# Nanobody variants against a DivIVA domain-containing protein

The target is a DivIVA domain-containing protein from Streptosporangiaceae.

Target sequence: MRDRHLVDDVNEPASRYAFDVVMRGYDRHLVHDLLQRVEKTLTGTANELERITPDAIRMAKLKVAFRGYHRSQVDAALLDCVRRLEKA

Starting nanobody, numbered sequentially along its chain: QVQLVESGGGLVQPGGSLRLSCAASGSIDDIVVMGWYRQAPGEQRESVASMSYNGATNYADSVKGRFTISRDNAKNTVALQMNSLKPEDTAVYYCHAKLYEDDVGVDYWGQGTQVTVSS

Predicted starting complex, target first:
Amino acid sequence: MRDRHLVDDVNEPASRYAFDVVMRGYDRHLVHDLLQRVEKTLTGTANELERITPDAIRMAKLKVAFRGYHRSQVDAALLDCVRRLEKA
Amino acid sequence: QVQLVESGGGLVQPGGSLRLSCAASGSIDDIVVMGWYRQAPGEQRESVASMSYNGATNYADSVKGRFTISRDNAKNTVALQMNSLKPEDTAVYYCHAKLYEDDVGVDYWGQGTQVTVSS
Repeated sequence: MRDRHLVDDVNEPASRYAFDVVMRGYDRHLVHDLLQRVEKTLTGTANELERITPDAIRMAKLKVAFRGYHRSQVDAALLDCVRRLEKA
Repeated sequence: QVQLVESGGGLVQPGGSLRLSCAASGSIDDIVVMGWYRQAPGEQRESVASMSYNGATNYADSVKGRFTISRDNAKNTVALQMNSLKPEDTAVYYCHAKLYEDDVGVDYWGQGTQVTVSS
């Protein structure tokens, strides 16, 4: 059985984080997914497989893509995510 | 687009083991996470185990220590080793993959495989 449905997500945090697309940046989809898991964890809507901890963010190994998000900008956003999760 | 093909379900006695397998084909480079969910009759589908693109695993508390998710590097497959099976593990098990299409997250599901734990 193949179901195709849009993931009910916390909207991409474009209003909170914005990243330039550059050569040899972090894979955009992996960044989007990681940030979505953070928002779901903070709002209590993540299931047991989606929930993420500060340590998991610190240990995430994001792929570098030919065109991806600016690595320094993503690193700063992920640090902010860690701080947000630790205050929760 | 992704197709998921499951195998390995069946009937087993309590305390027994089964190994489920799921092969992904199609646009597999965009898969962010693969895993397993299950649904018992009259219940909501619940999470079981997942493996992220970087190999990180997550498990539902009800299966930790008994179930192990693994990946076959060459075949884009994930397997679920289920040990110490209990009657409450009886369910249809669904392979799951999440990927992004046009910057929208999309969930794909297999057809499911029945696992029955019974005397």

All structures and binding outcomes here are computed predictions, not measurements.

## CDR contacts with the target's N-terminus and helical face

The first candidate, D107Y, replaces a CDR3 aspartate that only grazes target Asp3, Arg4, His5 and Val7. Its predicted grip on the target loosens sharply. No reliable binding mode emerges, and the faint original contacts do not explain why.

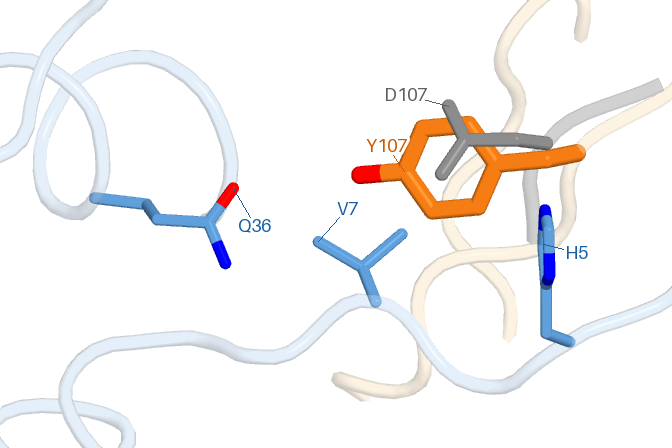
D107Y overlaid on the parent pose near target His5, Val7 and Gln36, with the old side chain gray, the new one orange and target residues blue. Each close-up shows one of several predicted models, with close polar atoms joined by dashes; the text follows the consensus of the predictions, so the two can differ.

Y53L replaces a CDR2 tyrosine that rests on target Leu30 and Lys61 and hydrogen-bonds to the Lys61 backbone. It is predicted to be strongly unfavorable for binding. The complex becomes uncertain, perhaps because leucine supplies neither a broad ring nor a hydroxyl.

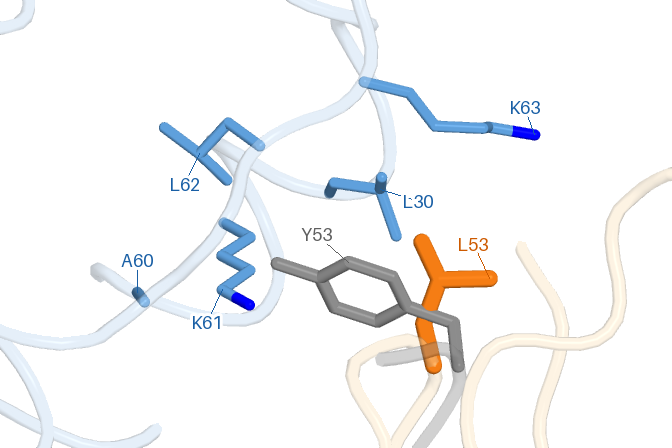
Y53L overlaid on the parent pose near target Leu30 and Ala60 to Lys63.

Y53P removes the same tyrosine from target Leu30 and Lys61. What it produces is much weaker predicted binding. Again no placement is dependable, suggesting that the tyrosine itself matters, although proline may also distort the loop.

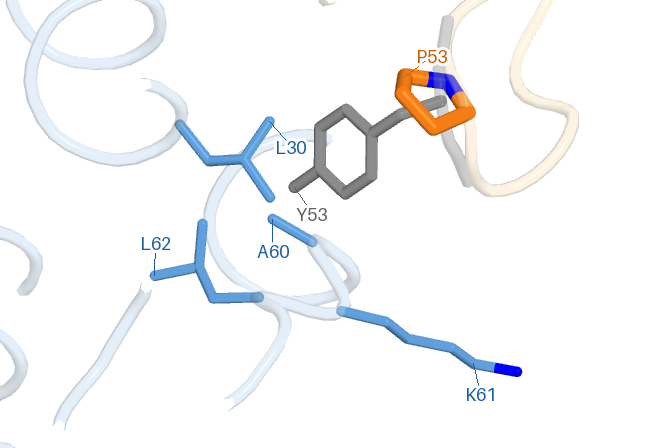
Y53P overlaid on the parent pose near target Leu30 and Ala60 to Leu62.

V32A shortens a CDR1 valine lying against target Leu30. The replacement brings a large decline in modelled binding. The docking is unresolved, possibly because alanine leaves a gap in a hydrophobic contact.

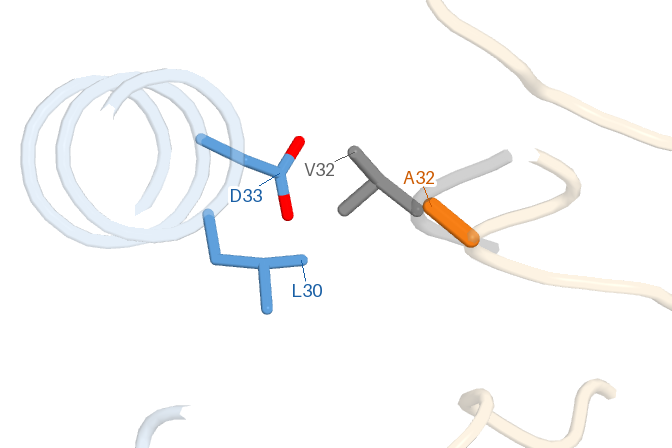
V32A beside target Leu30 and Asp33.

E101Q neutralizes a CDR3 glutamate that forms a salt bridge with target Arg4. With this replacement, binding is expected to weaken. Glutamine keeps no persistent target contact despite its similar size, which points to charge as the useful feature.

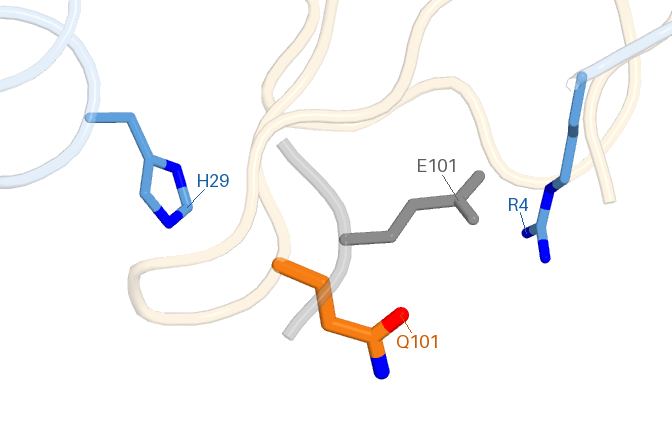
E101Q beside target Arg4 and His29.

Y100Q replaces a CDR3 ring that lies across target His29, His32 and Asp33. The predicted result is far worse. No trustworthy complex forms, plausibly because a flexible amide cannot cover this helical surface as a flat ring does.

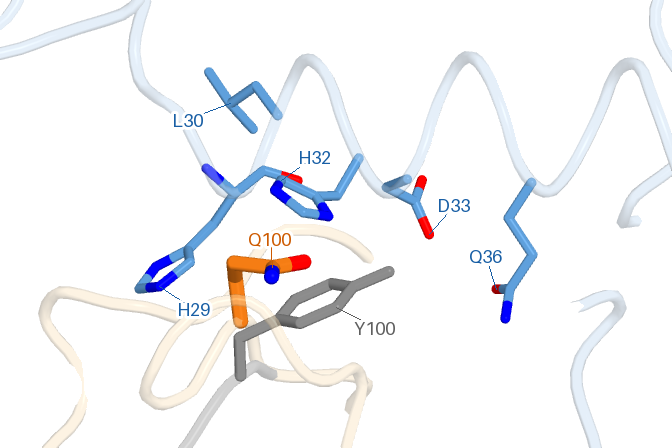
Y100Q overlaid on the parent pose near target His29, Leu30, His32, Asp33 and Gln36.

## The target's Leu49 loop and Arg28 patch

N58K replaces a CDR2 asparagine in contact with target Leu49. The variant's modelled grip loosens greatly. Its position on the target is uncertain, and a long cation may be poorly suited to a site near target Arg37 and Arg51.

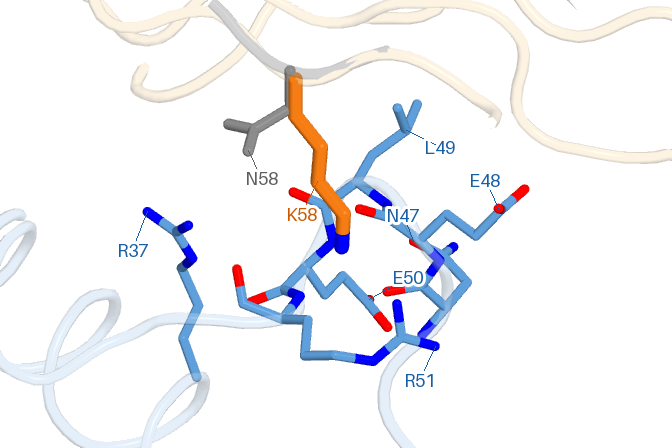
N58K overlaid on the parent pose near target Arg37 and Asn47 to Arg51.

Y59R changes the neighboring binder tyrosine, which only brushes target Leu49. It is computed to be highly unfavorable for binding. No reliable arrangement is found, and so marginal a contact does not account for the loss.

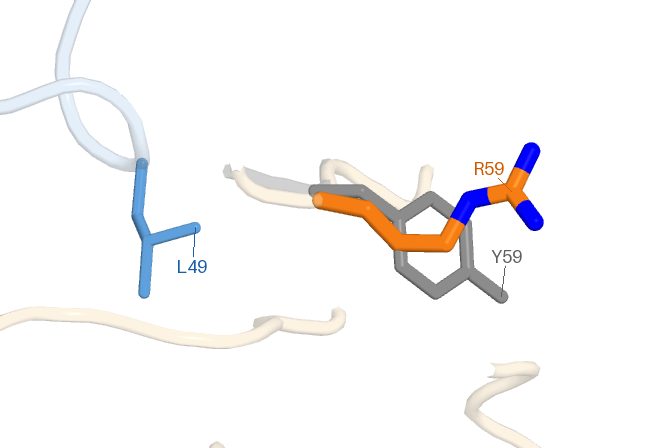
Y59R overlaid on the parent pose near target Leu49.

D103W replaces a CDR3 aspartate that forms a salt bridge with target Arg28 and a hydrogen bond with His29. It produces far weaker predicted binding. The pose is unresolved, probably because a bulky, neutral indole cannot reproduce those polar interactions.

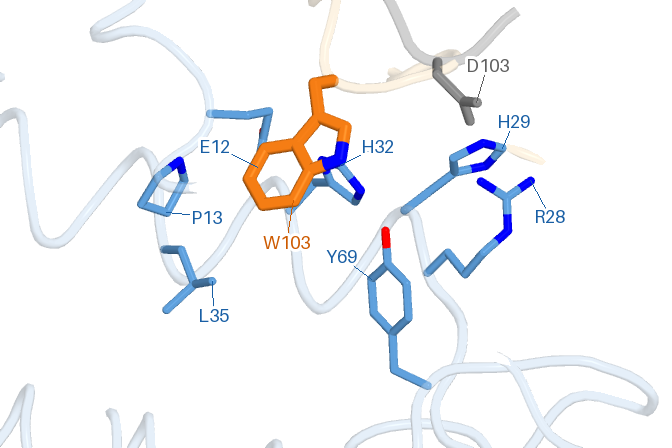
D103W overlaid on the parent pose near target Glu12, Pro13, Arg28, His29, His32, Leu35 and Tyr69.

N58R returns to the binder asparagine against target Leu49. Predicted binding declines. The drop is smaller than with lysine, but the docking is again uncertain, consistent with long, positive side chains fitting poorly here.

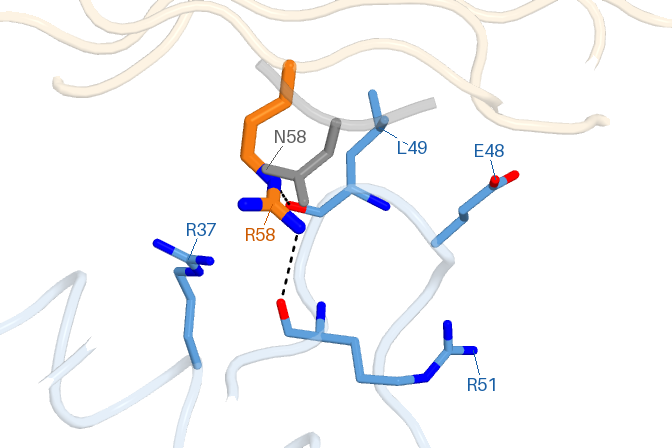
N58R beside target Arg37, Glu48, Leu49 and Arg51.

## The target's N-terminal strand and the CDR2 surface

D107E lengthens the binder aspartate that skims target Asp3, Arg4, His5 and Val7. Binding is expected to improve greatly, and this candidate becomes the parent sequence. Glu107 packs against target Val7 and forms a backbone-to-backbone hydrogen bond with His5. Binder Lys98 gains a salt bridge to target Asp8, while binder Tyr100 gains packing and a hydrogen bond there but loses its packing on target Asp33. Glutamate generally suits extended backbones better than aspartate and may help CDR3 pair with the target strand. The tyrosine result suggests that added size alone is insufficient.

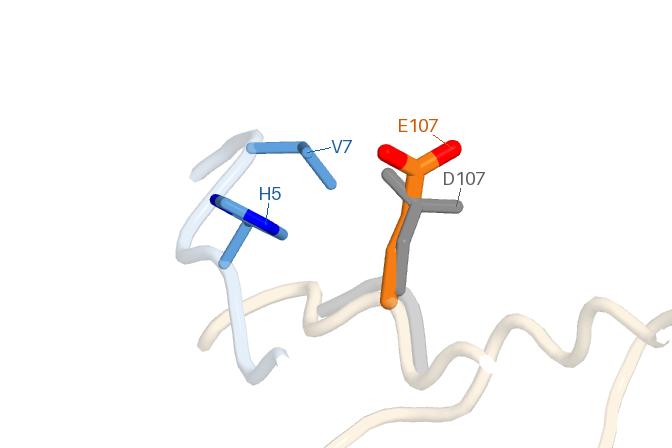
D107E beside target His5 and Val7.

N54V replaces a CDR2 asparagine that lightly touches target Met59, Ala60 and Lys61. The predicted result is worse than for the new parent sequence. Valine packs against target Leu30, Ala60, Lys61 and Leu62 and bonds backbone to backbone with Lys61, and binder Val32, Ser47 and Ser50 also gain contacts. However, binder Tyr37 loses its hydrogen bond to target Asn47, and binder Tyr53 leaves target Leu30. The local gains may come at the cost of displacing established contacts.

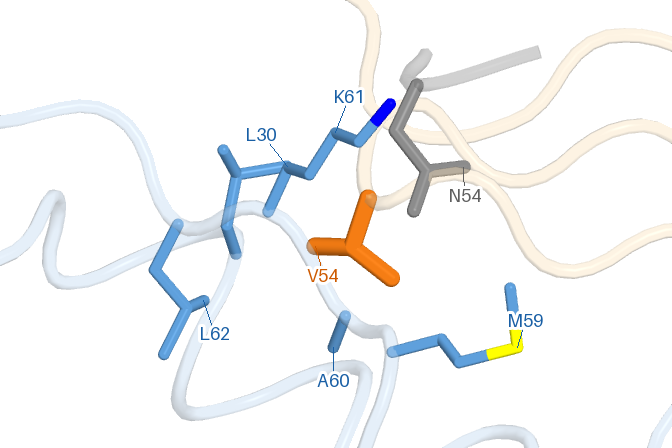
N54V beside target Leu30 and Met59 to Leu62.

G105E adds a side chain to a CDR3 glycine whose backbone hydrogen-bonds with target Val7 and Asp8. The predicted grip loosens markedly. Glu105 merely grazes target Gln36, and binder Lys98 and Tyr100 lose their contacts with target Asp8. The strand pairing probably needs glycine's small size or flexibility, and Asp8 may repel the added charge.

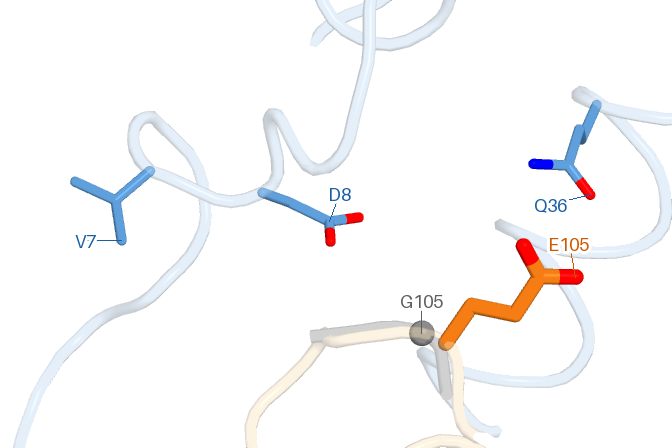
G105E beside target Val7, Asp8 and Gln36.

S52T adds a methyl group to a CDR2 serine that scarcely reaches target Arg37. It is predicted to be unfavorable for binding. Threonine makes the same faint contact, while binder Tyr100 loses its packing and hydrogen bond with target Asp8. The local contacts do not explain that distant change.

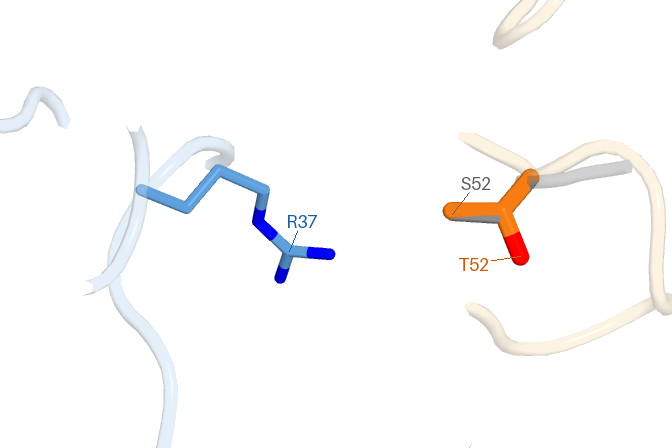
S52T beside target Arg37.

Y108W replaces a CDR3 tyrosine that both packs against and hydrogen-bonds to target Arg4. It produces much weaker modelled binding. Tryptophan retains the packing but not the hydrogen bond, and binder Asp103 stops packing on target Val10. An aromatic ring alone appears insufficient.

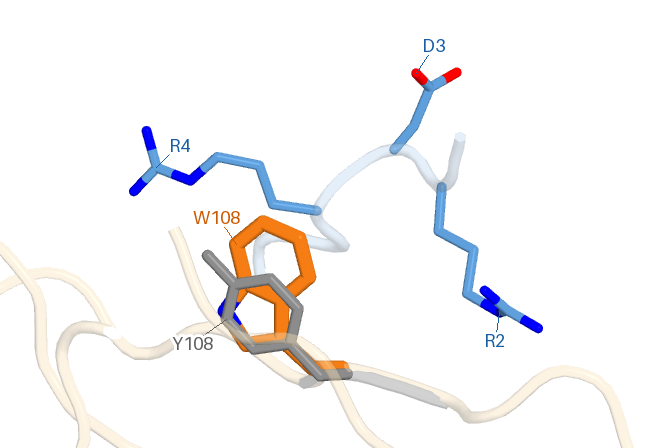
Y108W beside target Arg2, Asp3 and Arg4.

Y108Q exchanges the same tyrosine at target Arg4 for an amide. Predicted binding declines steeply. Glutamine holds no lasting contact. Although binder Val32 gains packing on target His29, binder Lys98 loses its salt bridge and Tyr100 its packing with target Asp8, and binder Asp103 loses its backbone bond to target Val10. Together, the two replacements suggest that tyrosine's ring and hydroxyl jointly steady CDR3 along the strand.

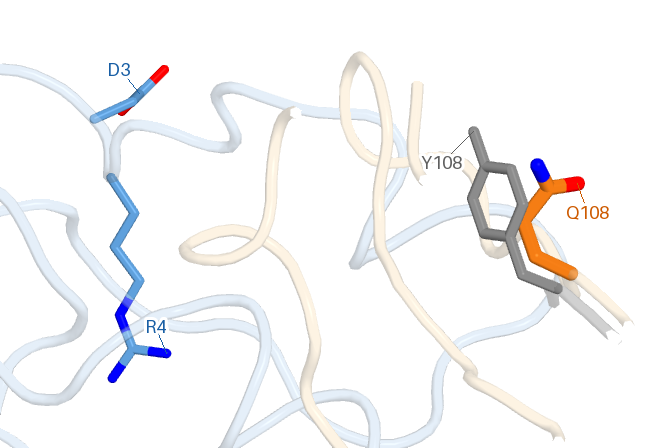
Y108Q beside target Asp3 and Arg4.

S52W places an indole at the binder serine that hardly touches target Arg37. Binding is expected to improve, and this candidate, which retains D107E, becomes the parent sequence. Trp52 packs against target Arg37 and Glu50 and hydrogen-bonds to the Leu49 backbone. Binder Ser50, Asn54 and Asn58 gain hydrogen bonds to the target backbone at Leu49, Met59 and Arg51, respectively. Tryptophan likely spans a gap that serine and threonine cannot, offering a flat face to arginine and settling CDR2 against the target's loops.

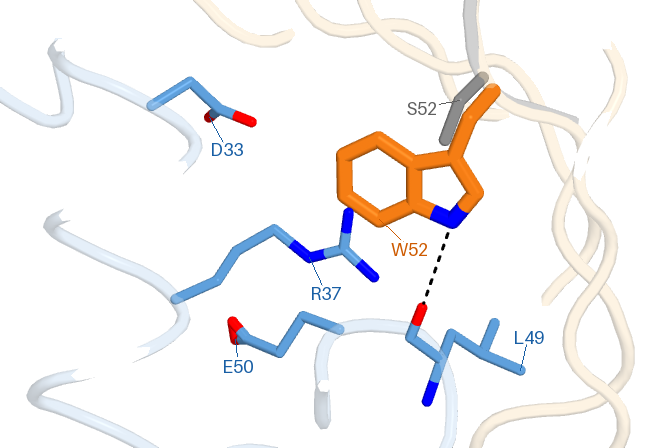
S52W beside target Asp33, Arg37, Leu49 and Glu50.

N54F replaces the binder asparagine that now hydrogen-bonds to the backbone of target Met59 and Ala60. The predicted result is far worse. Phenylalanine gives up those bonds and packs on target Leu34 and Ala60, while binder Lys98 gains packing on target Val7. Hydrogen bonds from binder Tyr37 to target Asn47 and from binder Tyr53 to the target Ala60 backbone also disappear. As with valine, hydrophobic packing here seems to disturb the surrounding interface.

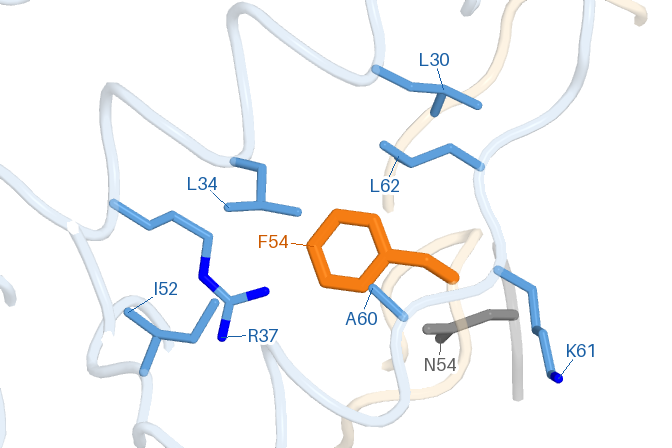
N54F beside target Leu30, Leu34, Arg37, Ile52 and Ala60 to Leu62.

## What the predictions favor

The best design combines D107E and S52W. Its interface is modelled with confidence, and its predicted binding is far better than that of the starting nanobody.

Final sequence: QVQLVESGGGLVQPGGSLRLSCAASGSIDDIVVMGWYRQAPGEQRESVASMWYNGATNYADSVKGRFTISRDNAKNTVALQMNSLKPEDTAVYYCHAKLYEDDVGVEYWGQGTQVTVSS

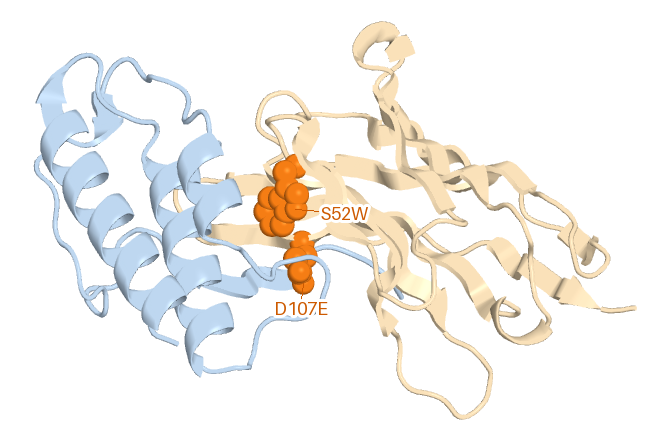
The whole final complex, with the target pale blue, the binder pale orange and the side chains changed by D107E and S52W as orange spheres.

Along the target's N-terminal strand, the predictions favor CDR3 backbone pairing, with glycine at binder position 105 and glutamate at 107. Target Arg4 is best met by binder Glu101 and Tyr108, and target Arg28 by binder Asp103. Binder Lys98, itself never varied, bridges target Asp8 and Asp33.

On the target's helical face, the models favor binder Tyr100 across His29, His32 and Asp33, with binder Val32 and Tyr53 covering target Leu30. In CDR2, they prefer tryptophan at 52 against target Arg37 and Glu50, and asparagines at 54 and 58 that hydrogen-bond to the target backbone.

The predictions disfavor neutralizing binder Glu101 or Asp103, shrinking Val32, and replacing Gly105 or the tyrosines at 53, 100 and 108. They also disfavor threonine at 52, hydrophobic residues at 54, positive charges at 58 or 59, and tyrosine at 107. Added packing is not enough when it displaces the surrounding polar contacts.